Mutations in a helical minibinder against an Acinetobacter phage tail assembly protein

The target is a phage tail assembly protein from Acinetobacter, or possibly one domain of it. Its site consists of helices and adjoining loops that mix hydrophobic and charged side chains.

Target sequence: MNAKTKEISLTQGFTRGELKITTITLQRPNTGHCRGLNLKDVLSFEINALAVLLPRITQPSMTSQDVYELELMDTLKIAEAITGFLENTESSPSV

Starting binder, 66 residues: SSFSLRRLVRAIRRFIRRAIRYIAENADADEEGSEEREERFRRFVRRFQRRLSEAIDEFLREEEED

Backbone model:
């Protein structure tokens, strides 16, 4: 319920240098992570909003280009994990 | 309204899980070429985004009423 991070196994993943990254850890988003984002875009997982949000909450940290290049399945896996964080909060997200 | 937000997020999560299942089932079941599979996934993504937009619009309508 109150987990601060979630590990996600990506199907295709993304590349960092010569390394293929197929496992990332997501942090629970806070108000600072959502700065500059609007609620509808975050809740609908609009790709430009994800390209801003994911670099702020992923480890290893993704770039916006990594986000735009995600396979659809990986994007959906990440979105599912984010909804898990949002579902378990008593207060509204700040966005 | 935090109760309504929790309902919305749960609905969104169900939509996402359904999308994941659809793509997984269609990626393995099709003997079509990659272009046809990509077109099918694009159609599915557009449909998924429409359903998500409808769910968000309903949430925003309920929020205004509270």
């Amino acid at each position: 319920m109150n987990a601060k991070t979630k590990e996600i196994s990506l199907t295709q993943g993304f590349t960092r240098g010569e390394l293929k990254i197929t496992t990332i850890t997501l942090q629970r988003p806070n108000t600072g992570h959502c700065r500059g984002l609007n609620l509808k875009d975050v809740l609908s997982f609009e790709i430009n909003a994800l390209a801003v949000l994911l670099p702020r909450i992923t480890q290893p940290s993704m770039t916006s280009q990594d986000v735009y290049e995600l396979e659809l399945m990986d994007t959906l896996k990440i979105a599912e994990a984010i909804t898990g964080f949002l579902e378990n909060t008593e207060s509204s997200p700040s966005v | 309204s935090s109760f309504s937000l929790r309902r919305l997020v749960r609905a969104i999560r169900r939509f996402i899980r359904r999308a994941i299942r659809y793509i997984a089932e269609n990626a393995d079941a099709d003997e079509e070429g990659s272009e046809e599979r990509e077109e099918r996934f694009r159609r599915f993504v557009r449909r998924f985004q429409r359903r998500l937009s409808e769910a968000i619009d309903e949430f925003l309508r309920e929020e205004e009423e509270d």

The binder meets the site with two helices, the first lying mainly along target residues 72–87 and the second reaching from target Leu72 to Lys40. All complexes are computed models, and the outcomes drawn from them are predictions rather than measurements. Each candidate mutates binder residues in the running best and replaces it only by scoring above it.

1. Leu5→Phe and Ile16→Val in the first helix accompany Phe41→Glu in the second. Only Ile16 has steady contacts, against target Phe45, Leu76, Ala79 and Glu80. The candidate scores above the starting design, and all three mutations are kept. Phe5 reaches target Leu43, Val16 gives up Leu76, and Glu41 grazes Leu72. The added hydrophobic contact may help, but no mutation can be credited individually.

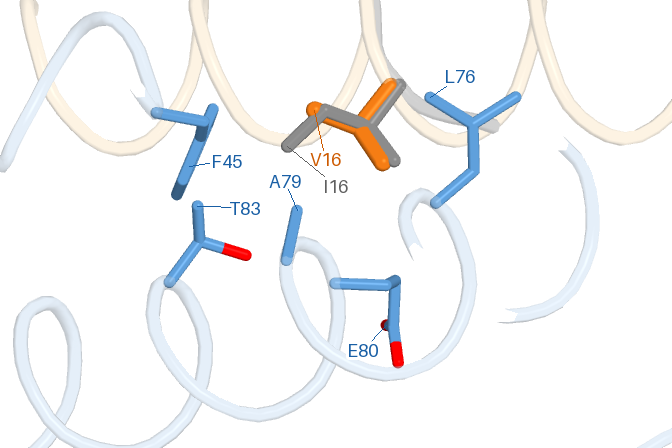
Ile16→Val is shown with the old side chain gray, the new one orange, and target Phe45, Leu76, Ala79 and Glu80 blue. Each close-up shows one of several predicted models, with close polar atoms joined by dashes; some don't hold up in repeat predictions, and the text doesn't count them.

2. Arg6→Gln neutralizes a first-helix residue that brushes target Glu87 and Ser91. It scores level with the running best. Gln6 hydrogen-bonds to the backbone of target Leu86 and rests against Glu87, while binder Arg13 and Arg17 gain packing. These additions apparently offer little net benefit.

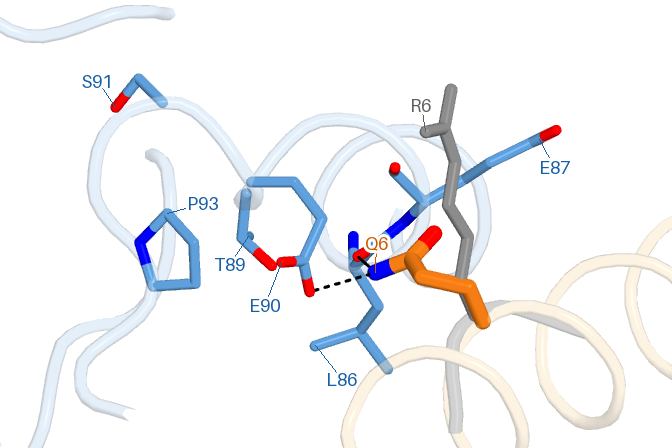
Arg6→Gln appears beside target Leu86, Glu87 and Ser91.

3. Arg13→Phe replaces a first-helix residue that forms salt bridges with target Glu80 and Glu87 and lies against Thr83. The result scores below the running best. The ring contacts target Glu80 and Thr83 but cannot pair with either carboxylate, which probably explains the drop.

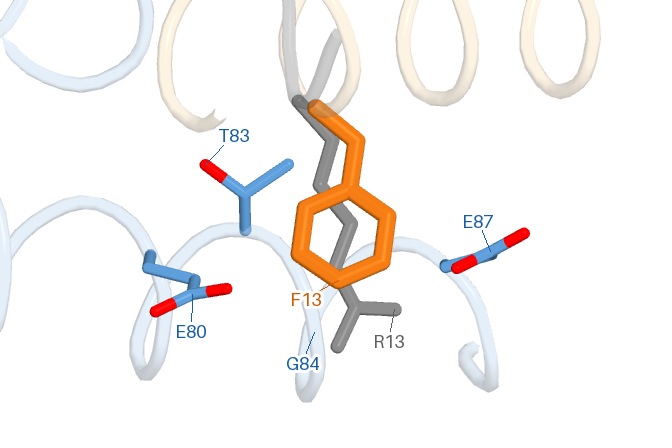
Arg13→Phe is drawn with target Glu80, Thr83, Gly84 and Glu87.

4. Ser2→Thr alters a residue near the binder's amino terminus with no lasting target contact. The standing is essentially unchanged. Thr2 only skims target Glu90, consistent with a peripheral position.

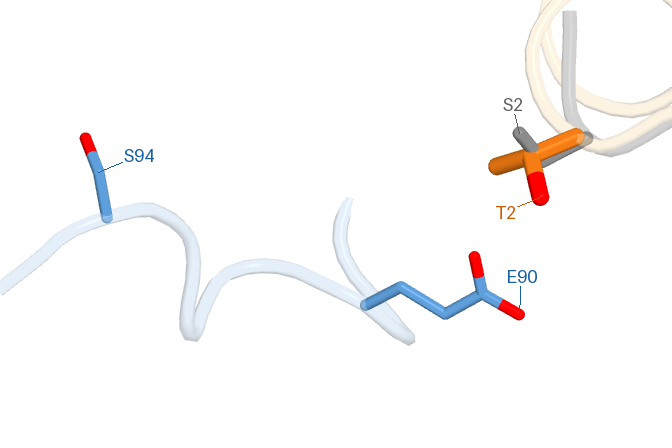
Ser2→Thr is shown near target Glu90 and Ser94.

5. Val9→Ala, Arg10→Met and Ala19→Arg all fall in the first helix. Val9 contacts target Thr83, Leu86 and Glu87, Arg10 pairs with Glu87, and Ala19 rests on Leu76. This candidate scores far below the running best, and the binder cannot be placed reliably. Reduced packing, a lost salt bridge and a bulky charge beside a leucine are all possible causes.

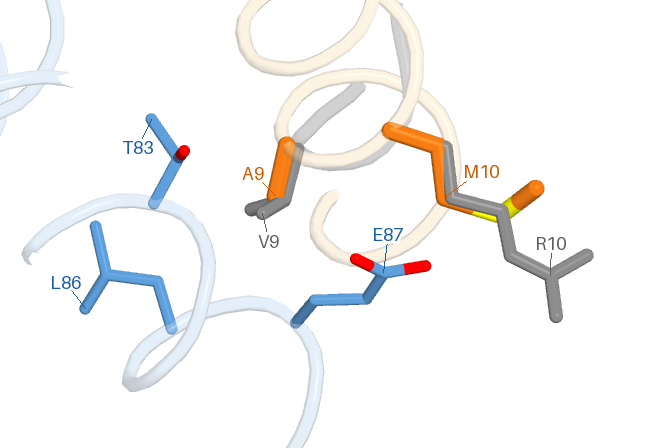
Val9→Ala and Arg10→Met appear with target Thr83, Leu86 and Glu87.

6. Arg13→Lys changes the cation that bridges target Glu80 and Glu87. The two designs score about equally, so arginine stays. Lys13 retains the salt bridge to target Glu87 and the contact with Thr83, although the Glu80 bridge and that of binder Arg10 disappear. Set against phenylalanine, this suggests that positive charge matters more here than the exact pairing.

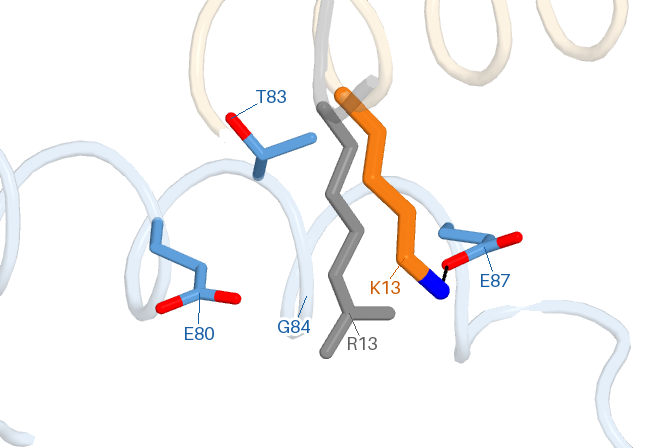
Arg13→Lys is shown among target Glu80, Thr83 and Glu87.

7. Phe3→Ala is combined with Leu52→Ser. Phe3 has no steady partner, while Leu52, in the second helix, lies against target Ser44 and Phe45. The pair scores on a par with the running best and is not kept. Neither new residue holds a target contact, but binder Val16 now reaches target Leu76, perhaps offsetting the loss.

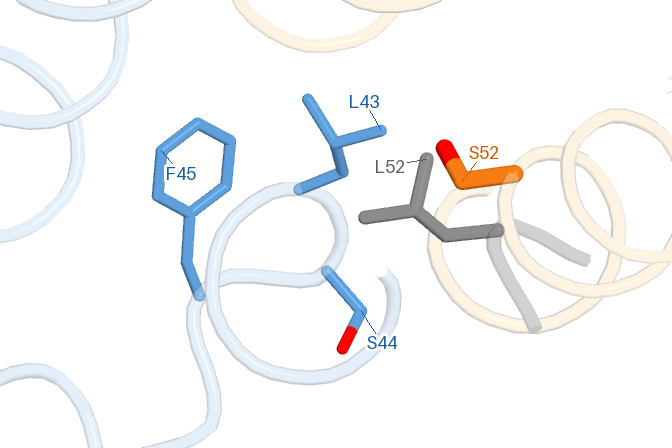
Leu52→Ser is drawn beside target Leu43, Ser44 and Phe45.

8. Phe3→Tyr and Val9→Ser change a noncontacting residue and one set against target Thr83, Leu86 and Glu87. Together they score below the running best. Tyr3 finds no steady partner, and Ser9 loses target Thr83. Poorer packing by the small, polar serine is the likelier cause, although it is not tested alone.

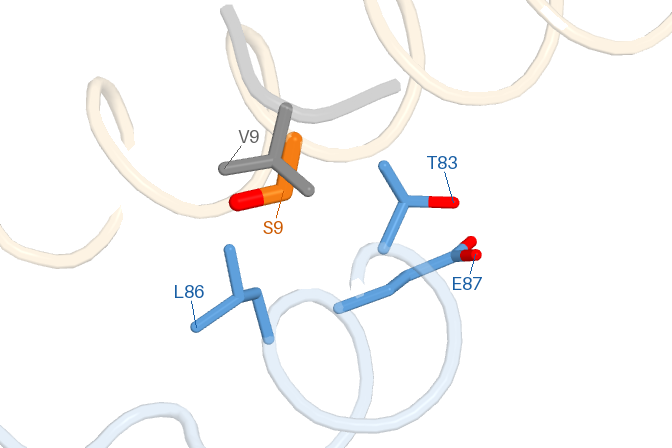
Val9→Ser appears with target Thr83, Leu86 and Glu87.

9. Arg17→His, Ile20→Arg and Leu52→Trp span both helices. Arg17 pairs with target Glu80, Ile20 covers Met73, Leu76 and Glu80, and Leu52 meets Ser44 and Phe45. The candidate scores far below the running best. Its modeled placement is too uncertain to assign contacts, but a charge on a hydrophobic patch, a lost ion pair or the bulky indole could each contribute.

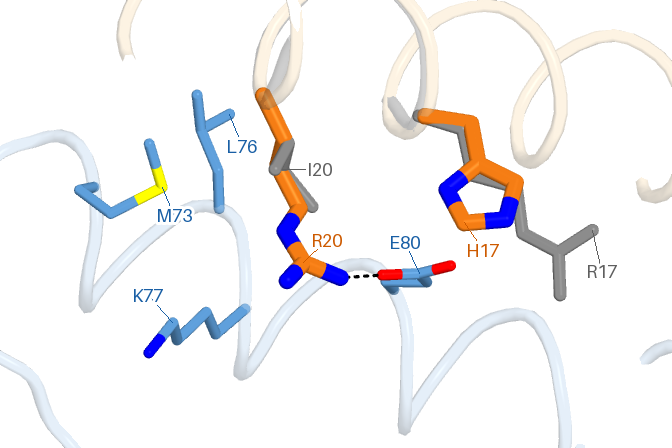
Ile20→Arg and Arg17→His are shown with target Met73, Leu76, Lys77 and Glu80.

10. Leu52→Glu puts an acid where leucine touches target Ser44 and Phe45. It scores much the same as the running best. Glu52 makes only glancing contact with target residues 43–45, and binder Val16 again picks up target Leu76. The leucine seems dispensable in this background.

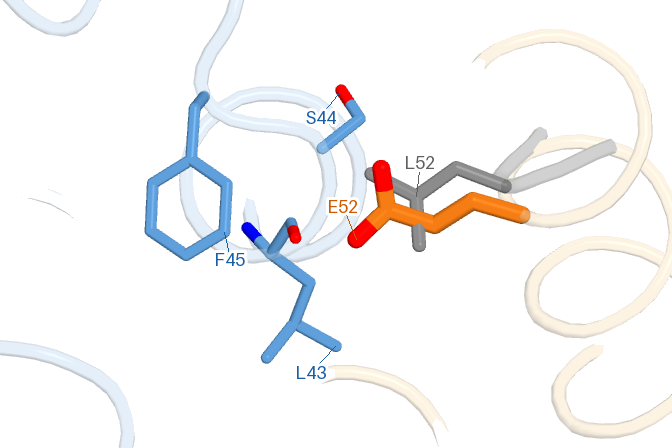
Leu52→Glu is drawn near target Leu43, Ser44 and Phe45.

11. Ile20→Tyr enlarges the first-helix side chain over target Met73, Leu76 and Glu80. The mutant scores below the running best. Tyr20 keeps the two hydrophobic partners and trades target Glu80 for Lys77, so the long, flat side chain may simply fit less well than branched isoleucine.

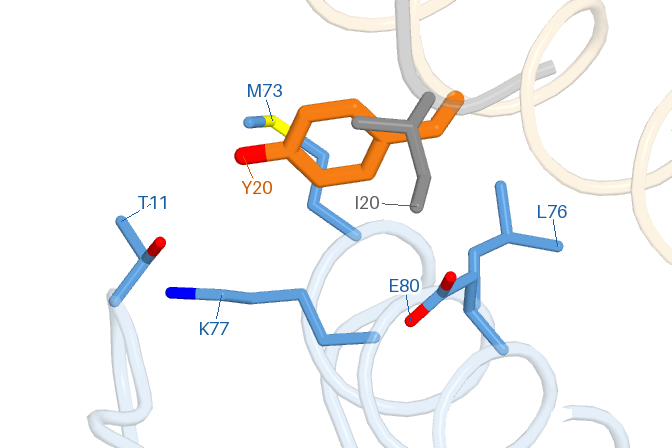
Ile20→Tyr appears among target Met73, Leu76, Lys77 and Glu80.

12. Ile23→Val in the first helix accompanies Val45→Phe in the second. Both original residues touch target Leu72, and Ile23 also touches Met73. Scoring above the running best, this candidate takes its place. Val23 keeps both partners, binder Phe45 spans target Leu72 and Leu76, and binder Gln49 gains a hydrogen bond to the backbone of target Ser44. Fuller coverage of the leucines is a plausible reason.

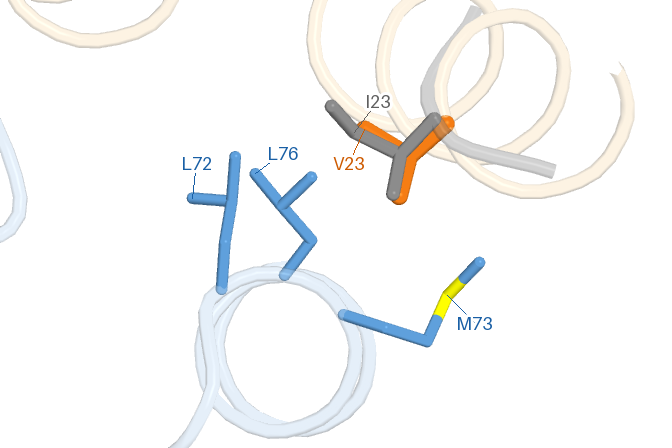
Ile23→Val is shown with target Leu72, Met73 and Leu76.

13. Leu52→Ser, now alone, shortens the side chain against target Ser44 and Phe45. It scores below the running best. Ser52 has no steady contact and binder Glu41 leaves target Leu72, though binder Phe48 gains target Phe45. Given candidates 7 and 10, the value of the leucine appears to depend on the surrounding sequence.

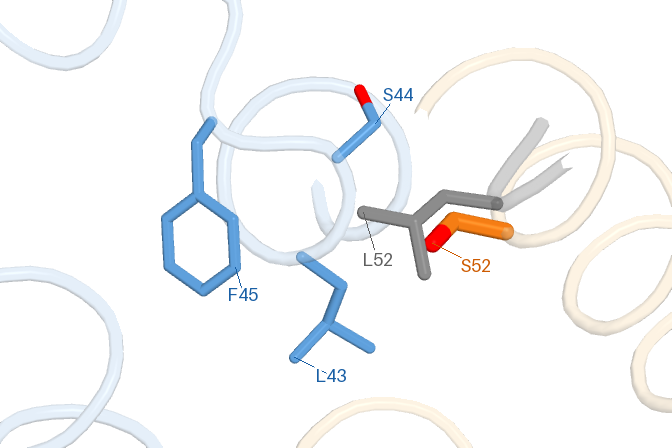
Leu52→Ser appears beside target Leu43, Ser44 and Phe45.

14. Arg17→Lys exchanges a first-helix residue salt-bridged to target Glu80. No appreciable difference results, and arginine is retained. Lys17 rests against Glu80 without the bridge, suggesting that this ion pair is not essential.

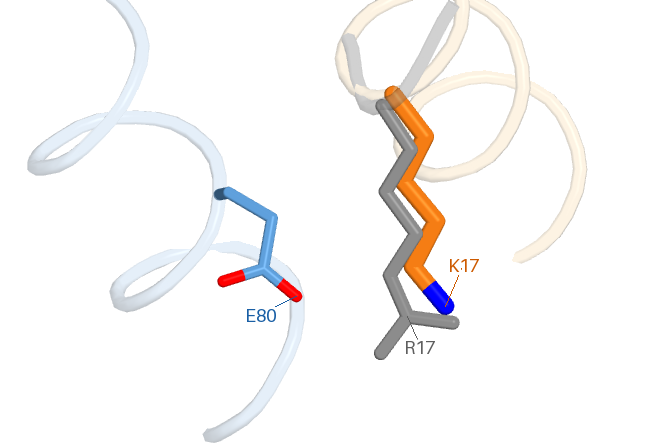
Arg17→Lys is drawn with target Glu80.

15. Ile20→Val trims the side chain covering target Met73, Leu76 and Glu80. The candidate scores below the running best. Val20 reaches only Leu76, binder Val9 loses target Thr83, and the hydrogen bond from binder Gln49 disappears. Taken with tyrosine, this points to a close requirement for size and shape.

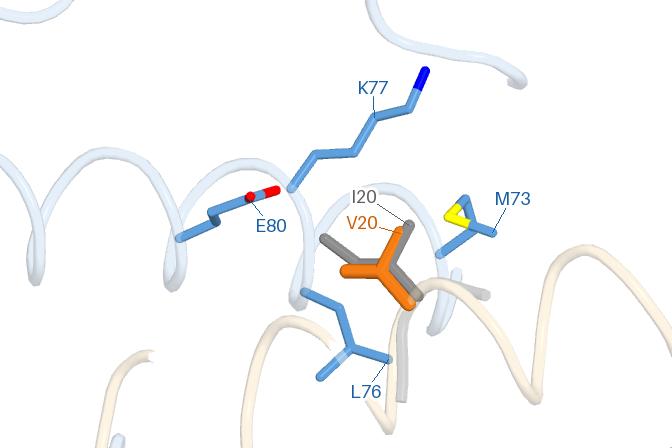
Ile20→Val is shown near target Met73, Leu76 and Glu80.

16. Val16→Ala is paired with the reversion Phe45→Val. Binder Val16 contacts target Phe45, Ala79 and Glu80, while binder Phe45 covers target Leu72 and Leu76. The combination scores below the running best. Ala16 retains only target Glu80 and Val45 only Leu72, so lost hydrophobic packing at either position may be responsible. Binder Arg13 also comes near the like charge of target Lys6.

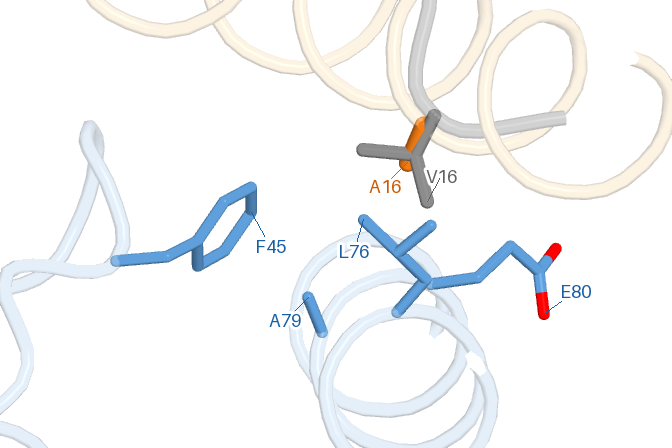
Val16→Ala appears with target Phe45, Leu76, Ala79 and Glu80.

17. Phe15→Asn makes a first-helix residue with no steady target contact polar. This candidate scores far above the running best and is adopted. Asn15 also lacks a target partner, but binder Arg37 gains a salt bridge to target Glu71, and binder Phe48 settles against target Phe45. The helices may be seated differently, as contacts at position 15 do not explain the gain.

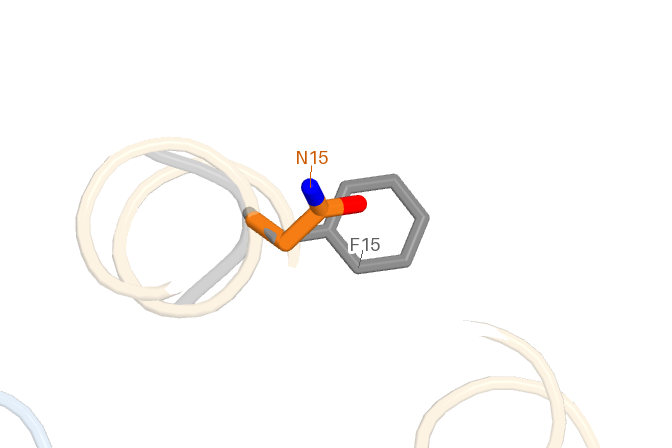
Phe15→Asn is shown with no target residue close enough to draw.

Candidate 17 is the overall best and scores far above the start, with a confidently predicted interface. It carries Leu5→Phe, Phe15→Asn, Ile16→Val, Ile23→Val, Phe41→Glu and Val45→Phe.

Final sequence: SSFSFRRLVRAIRRNVRRAIRYVAENADADEEGSEEREERERRFFRRFQRRLSEAIDEFLREEEED

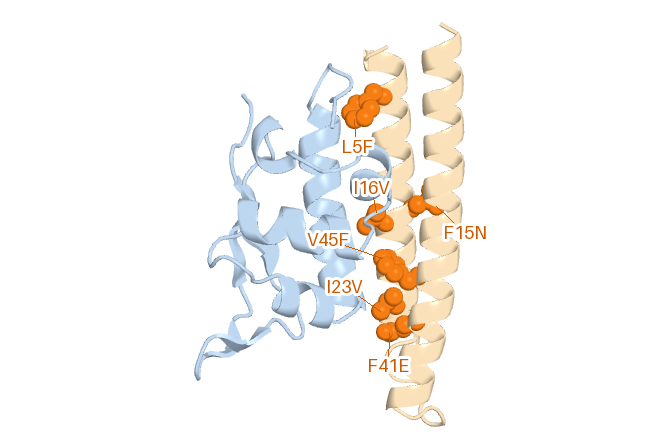
The final complex shows the target in pale blue and the binder in pale orange, with side chains that differ from the start as orange spheres.

The predictions favor a hydrophobic binder face bordered by complementary charges. On the first helix, Val9 covers target Thr83 and Leu86, Ile12 and Val16 meet target Phe45, and Ala19, Ile20 and Val23 cover target Leu72, Met73 and Leu76. Position 13 favors arginine or lysine facing the acidic stretch at target Glu80 and Glu87, flanked by binder Arg10 and Arg17. Off the interface, position 15 favors asparagine over phenylalanine.

On the second helix, the best model places binder Phe45 over target Leu72 and Leu76, with Phe48, Leu52 and Ile56 along target residues 43–45. Binder Arg37 and Asp57 pair with target Glu71 and Lys40, respectively, though neither is tested by mutation. The predictions disfavor phenylalanine at binder position 13, tyrosine or valine at 20, and serine at 52 once binder Val23 and Phe45 are present. Shrinking positions 9, 16 or 45 and placing arginine at 19 or 20 also appear unfavorable, on evidence from combined mutations only.